Binding a nanobody to a bacterial S4 domain protein

How does a binder grip a surface crowded with charge? Our target, a bacterial RNA-binding S4 domain-containing protein, offers a site of strands and loops where many glutamates lie among a few basic residues and leucines. Charged groups are comfortable in water, so a binder that covers them must supply partners in return.

Target sequence: MRLDVFLKASGVIKRRSLANELCDRGLVSVNGAKGKAGRVLKEGDIVDVKVGMYKYKLEVLSLPERKVNRLTEENFRILEKSVEKVDG

Starting nanobody: EVQLVESGGGLVQPGGSLRLSCTASGMISRIYSMGWYRQAPGNQRELAATINSSGNTYYADSVKGRFTISRDKNTVYLQMNSLKPEDTAVYYCHLIERIGRHRPPNYWGQGTQVTVSS

Numbering runs sequentially along each chain, without an antibody scheme. All structures and binding effects here are computed, not measured, and may be mistaken. Each step mutates the best design so far, initially the starting nanobody, and is compared with it.

Step 1. Binding is evaluated for I96T, which is predicted to hurt greatly. In CDR3, I96 rests against target L61; with threonine, the complex cannot be placed reliably. A smaller, more polar side chain presumably covers that leucine poorly.

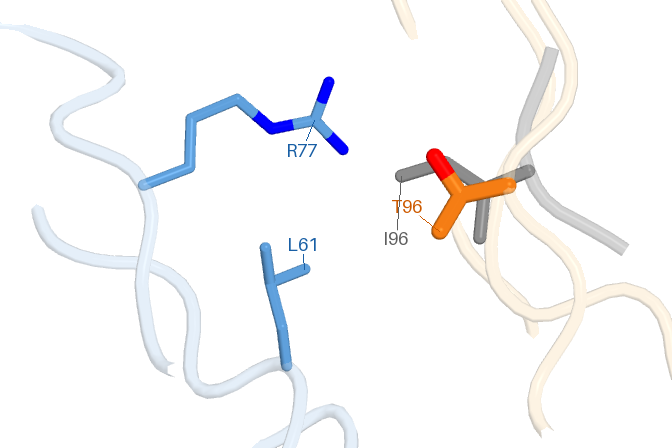
I96T near target L61 and R77, with the old side chain gray, the new one orange and target residues blue. The close-ups each come from a single predicted structure, whose polar contacts are dashed; a bond that most other predictions lack is treated as absent in the text.

Step 2. The Y32W variant is dropped, with far weaker predicted binding. In CDR1, Y32 lies against target G44 and E59 and hydrogen-bonds to E59. Tryptophan yields no dependable binding arrangement, perhaps because its larger ring is hard to accommodate in this design.

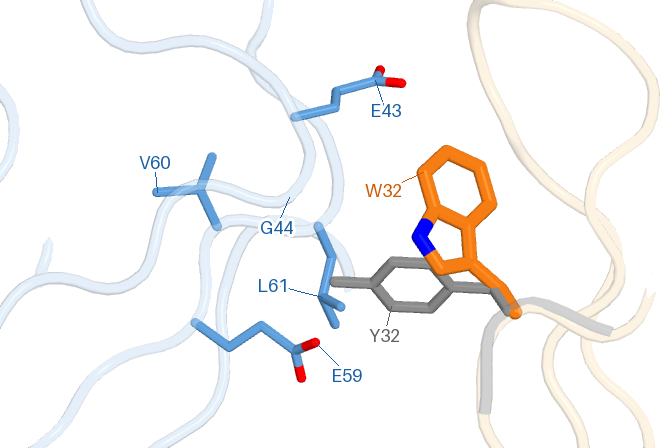
Y32W overlaid on the earlier pose, near target G44, E59 and L61.

Step 3. The Y32N variant is expected to bind far worse. The modelled arrangement is again uncertain. Asparagine can donate a hydrogen bond, but probably lacks the reach and surface that tyrosine offers target G44 and E59.

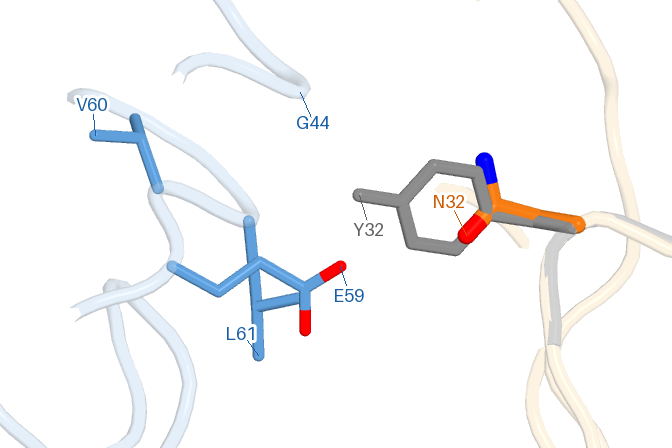
Y32N overlaid on the earlier pose, near target G44 and E59.

Step 4. Binding is evaluated for P104R, which is predicted to help greatly and gives a new best design so far. The CDR3 proline only grazes target S62. Arginine forms a salt bridge with target E43, hydrogen-bonds to the L61 backbone and lies along L61, S62 and E74, while its own backbone bonds to E74. A long, positively tipped side chain seems well matched to these acidic loops.

The binder also shifts. Its R98 pairs with target E43, Y58 bonds to target E80 and I96 meets target R77, while Y37 loses a hydrogen bond to R77 and K64 its salt bridge to E80. The gain may reflect this whole rearrangement.

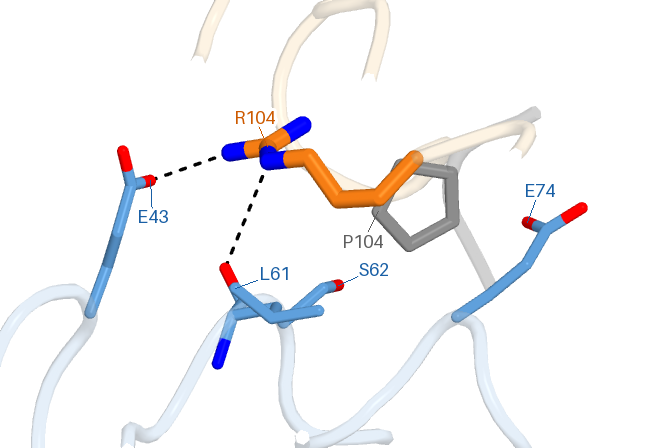
P104R with the old binder overlaid on the new pose, near target E43, L61, S62 and E74.

Step 5. The Y58K and N106K variant is set aside, with much poorer predicted binding. Y58 in CDR2 covers target K57 and L79 and bonds to E80; N106 in CDR3 touches target E73 and bonds to its backbone. No trustworthy arrangement emerges with the lysines. Either may be responsible, but notice that nearby glutamates do not guarantee a welcome for positive charge.

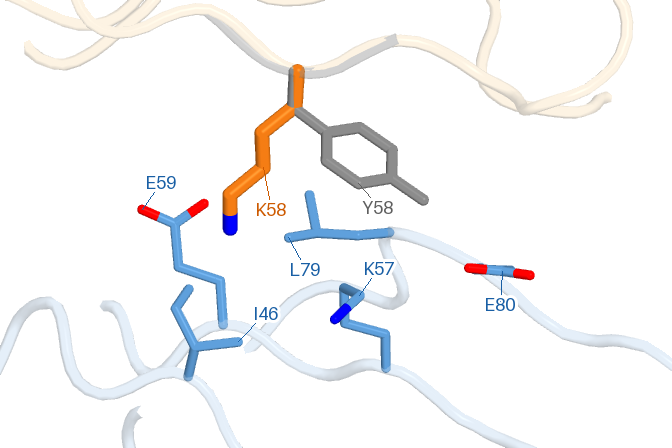
Y58K overlaid on the earlier pose, near target K57, L79 and E80.

Step 6. The S33A and R103A variant is expected to bind worse. S33 in CDR1 hydrogen-bonds to target R77, and R103 in CDR3 forms a salt bridge with target E74. The alanines scarcely reach those partners. Both lost polar interactions plausibly matter, though we cannot divide the cost.

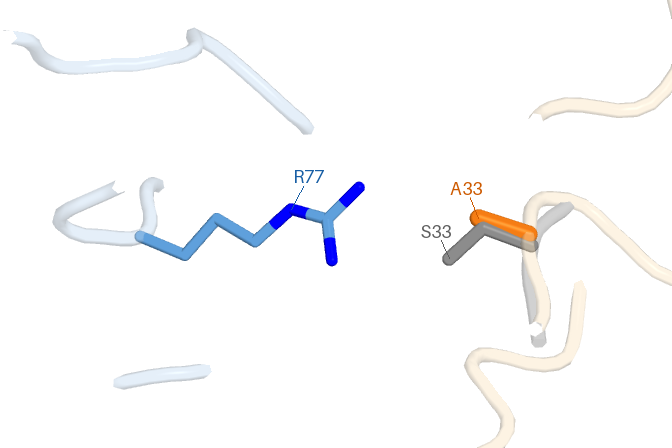
S33A beside target R77.

Step 7. Binding is evaluated for Y58R with R101F, a pair predicted to hurt greatly. R101 in CDR3 only brushes target S62 and E65, whereas Y58 has the extensive contacts seen in step 5. The variant has no reliable placement. Losing the ring and putting positive charge near target K57 could explain both steps, but neither isolates position 58.

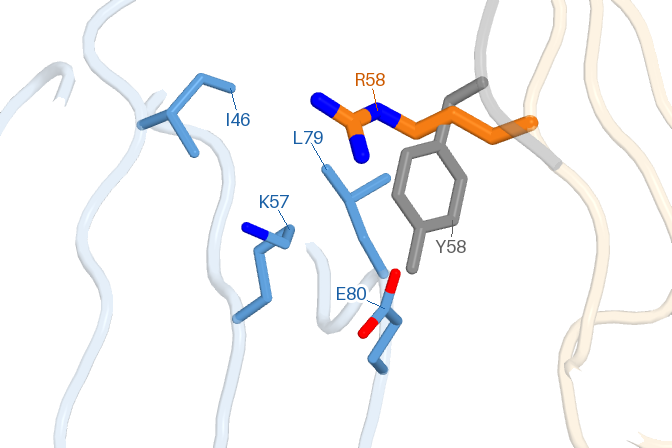
Y58R near target K57, L79 and E80.

Step 8. The R104L variant is dropped, as its predicted binding is weaker. Leucine still touches target L61 and S62, but the salt bridge to E43 and the hydrogen bonds to L61 and E74 disappear. Binder W-free CDR1 and CDR3 also loosen, with Y32 no longer lying against target E59, nor H102 against E65. Nonpolar bulk apparently does only part of arginine's job.

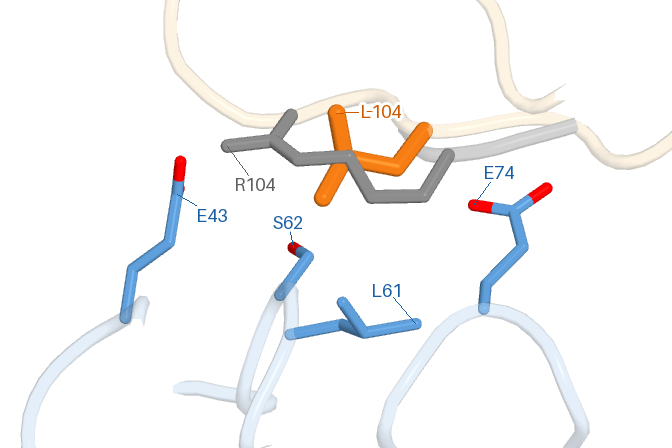
R104L near target E43, L61, S62 and E74.

Step 9. The S33P variant is expected to bind far worse. Proline has no hydroxyl to offer target R77, and the model settles on no convincing arrangement. Its ring also restricts the backbone, which may distort CDR1.

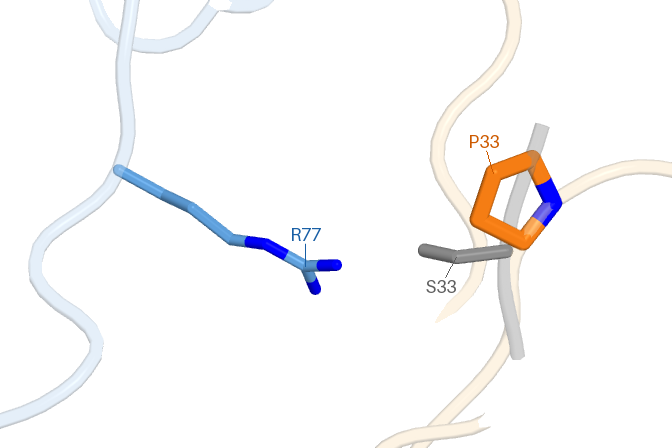
S33P overlaid on the earlier pose, beside target R77.

Step 10. Binding is evaluated for Y32W with H102Y, a pair predicted to help, and both are carried forward. Y32 by now touches target E43, E59 and L61; tryptophan keeps these contacts and the E59 hydrogen bond, and adds G44. In CDR3, Y102 preserves histidine's backbone bond to target S62 and contact with E65, and adds a hydrogen bond to E65.

Neither mutation can take the credit alone. Recall that Y32W fares badly in step 2: the shift after P104R, or the presence of Y102, may change how it fits.

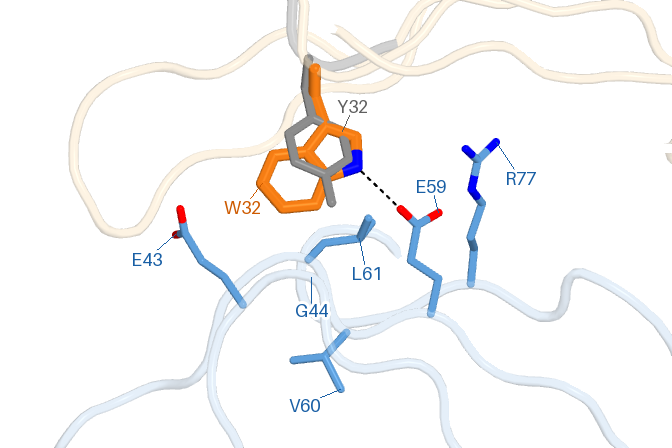
Y32W near target E43, G44, E59 and L61.

Step 11. The W32K variant is discarded, with far weaker predicted binding. Lysine gains a salt bridge to target E43 and still touches L61, but gives up G44 and E59. An ion pair evidently does not replace a broad ring carrying a hydrogen-bond donor.

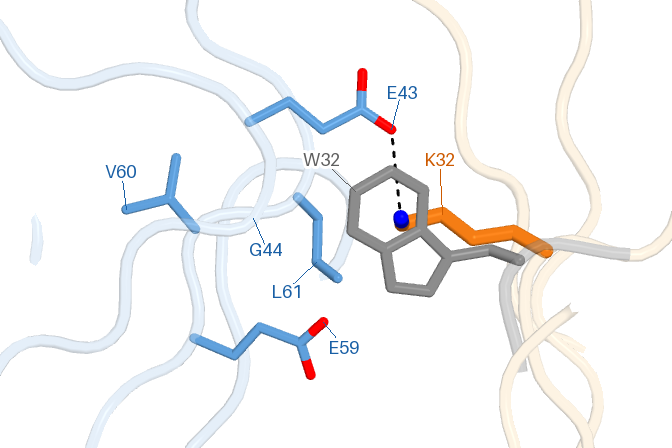
W32K near target E43, G44, E59 and L61.

Step 12. The I96L variant is expected to bind far worse. Isoleucine fits against target L61 and R77, while leucine only skims R77. Binder N52 gains hydrogen bonds to target G44 and E59, and S54 to E43, but T50 loses its hold on target R77 and Y102 its backbone bond to S62. Since the two side chains are isomers, shape probably matters as much as hydrophobicity here.

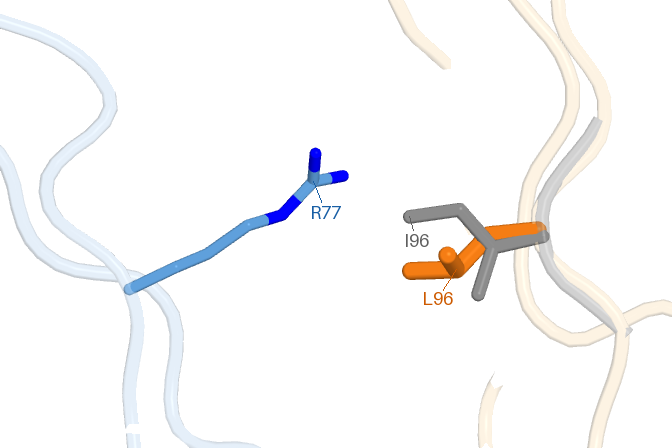
I96L with the old binder overlaid on the new pose, beside target R77.

Step 13. Binding is evaluated for W32N, which is predicted to hurt. Asparagine makes only glancing contact with target E43 and L61 and loses G44 and E59. As in step 3, it seems too short. The contacts do not explain why it costs less than lysine.

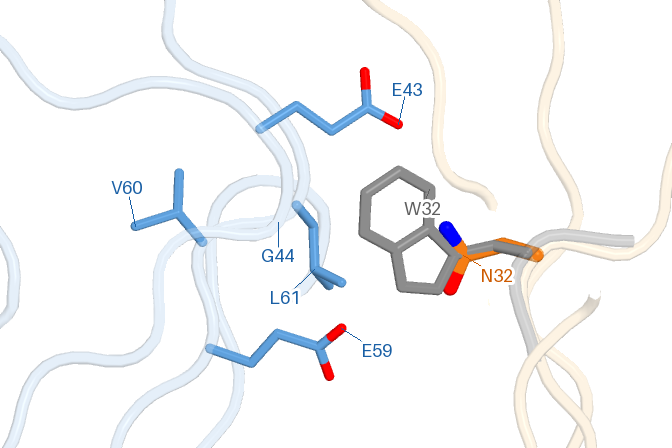
W32N near target E43, G44, E59 and L61.

Step 14. The N52Y variant is kept, with better predicted binding. N52 in CDR2 has no stable target contact, whereas tyrosine lies against target E59 and hydrogen-bonds to it. Binder W32 stops resting on E59 but keeps its hydrogen bond. The longer side chain likely helps by bridging a gap and giving the carboxylate another donor.

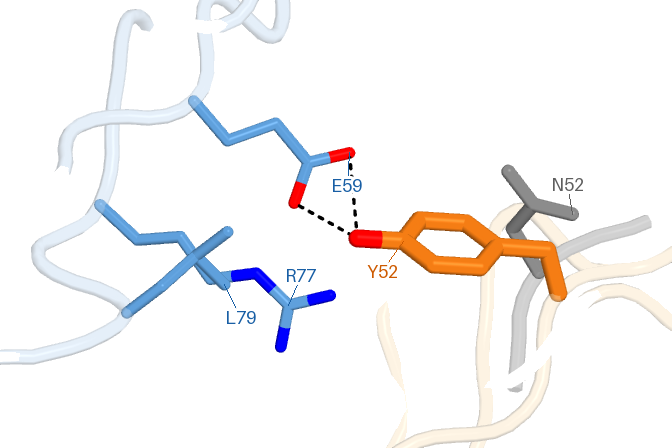
N52Y near target E59, R77 and L79.

Step 15. The S33W variant is expected to bind far worse. Tryptophan touches target R77 but loses serine's hydrogen bond. Binder T50 also loses its bond to R77, and I96 its contact with it. The large ring probably crowds out these neighbours.

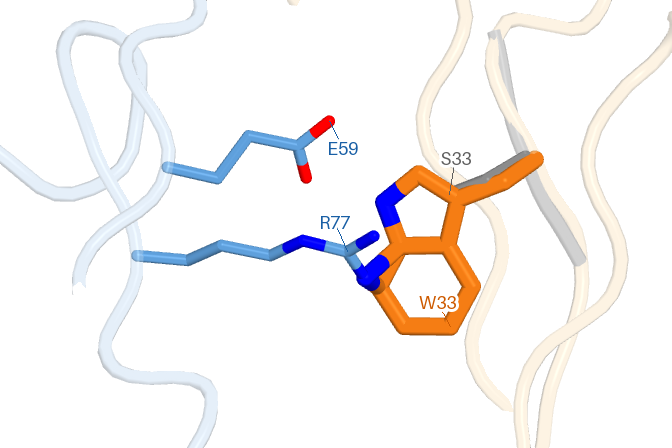
S33W near target E59 and R77.

Step 16. Binding is evaluated for P105D, which is predicted to hurt greatly. The CDR3 proline sits lightly beside target E74. Aspartate puts negative charge next to that glutamate, and binder R104 loses its backbone bond to E74. Repulsion is the likely cause, perhaps together with a less rigid loop.

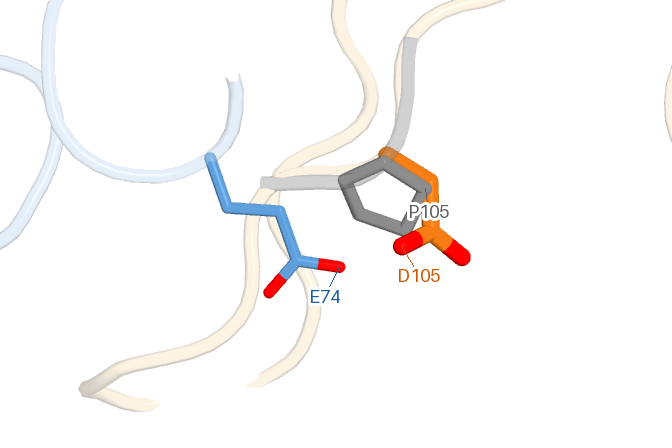
P105D beside target E74.

The best design overall comes from step 14 and carries Y32W, N52Y, H102Y and P104R. It has a confidently modelled interface and is predicted to bind far better than the starting nanobody.

Final nanobody: EVQLVESGGGLVQPGGSLRLSCTASGMISRIWSMGWYRQAPGNQRELAATIYSSGNTYYADSVKGRFTISRDKNTVYLQMNSLKPEDTAVYYCHLIERIGRYRRPNYWGQGTQVTVSS

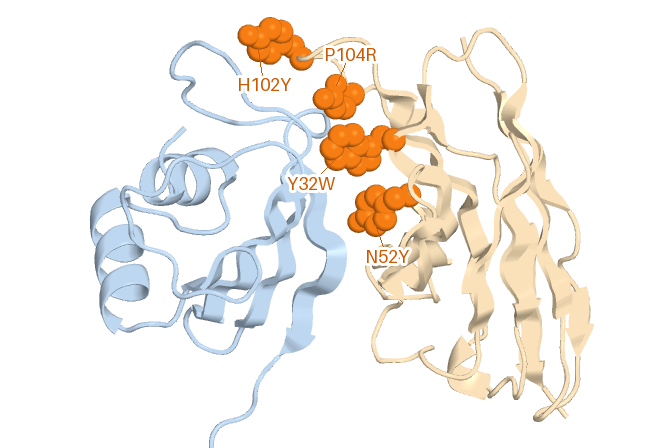
The final complex, with the target pale blue, the binder pale orange and side chains that differ from the start as orange spheres.

What does this target want? The predictions favor arginine at binder position 104, reaching target E43 and the L61 backbone, with R98 and R103 also pairing with the acidic loops. They favor aromatic hydrogen-bond donors beside glutamates: W32 and Y52 at target E59, Y102 at E65, and Y58 at E80, where it also covers K57 and L79. Support for Y58, Y102 and R103 comes only from paired mutations, and tryptophan at 32 depends on context. Around target R77, they favor a close fit, with the small hydroxyl side chains of binder S33 and T50, and with I96 also covering target L61.

The predictions argue against bulk or proline at binder position 33, threonine or leucine at 96, and negative charge at 105. They also discourage giving up the ring at 32, and possibly at 58, even for a positive charge on this acidic surface.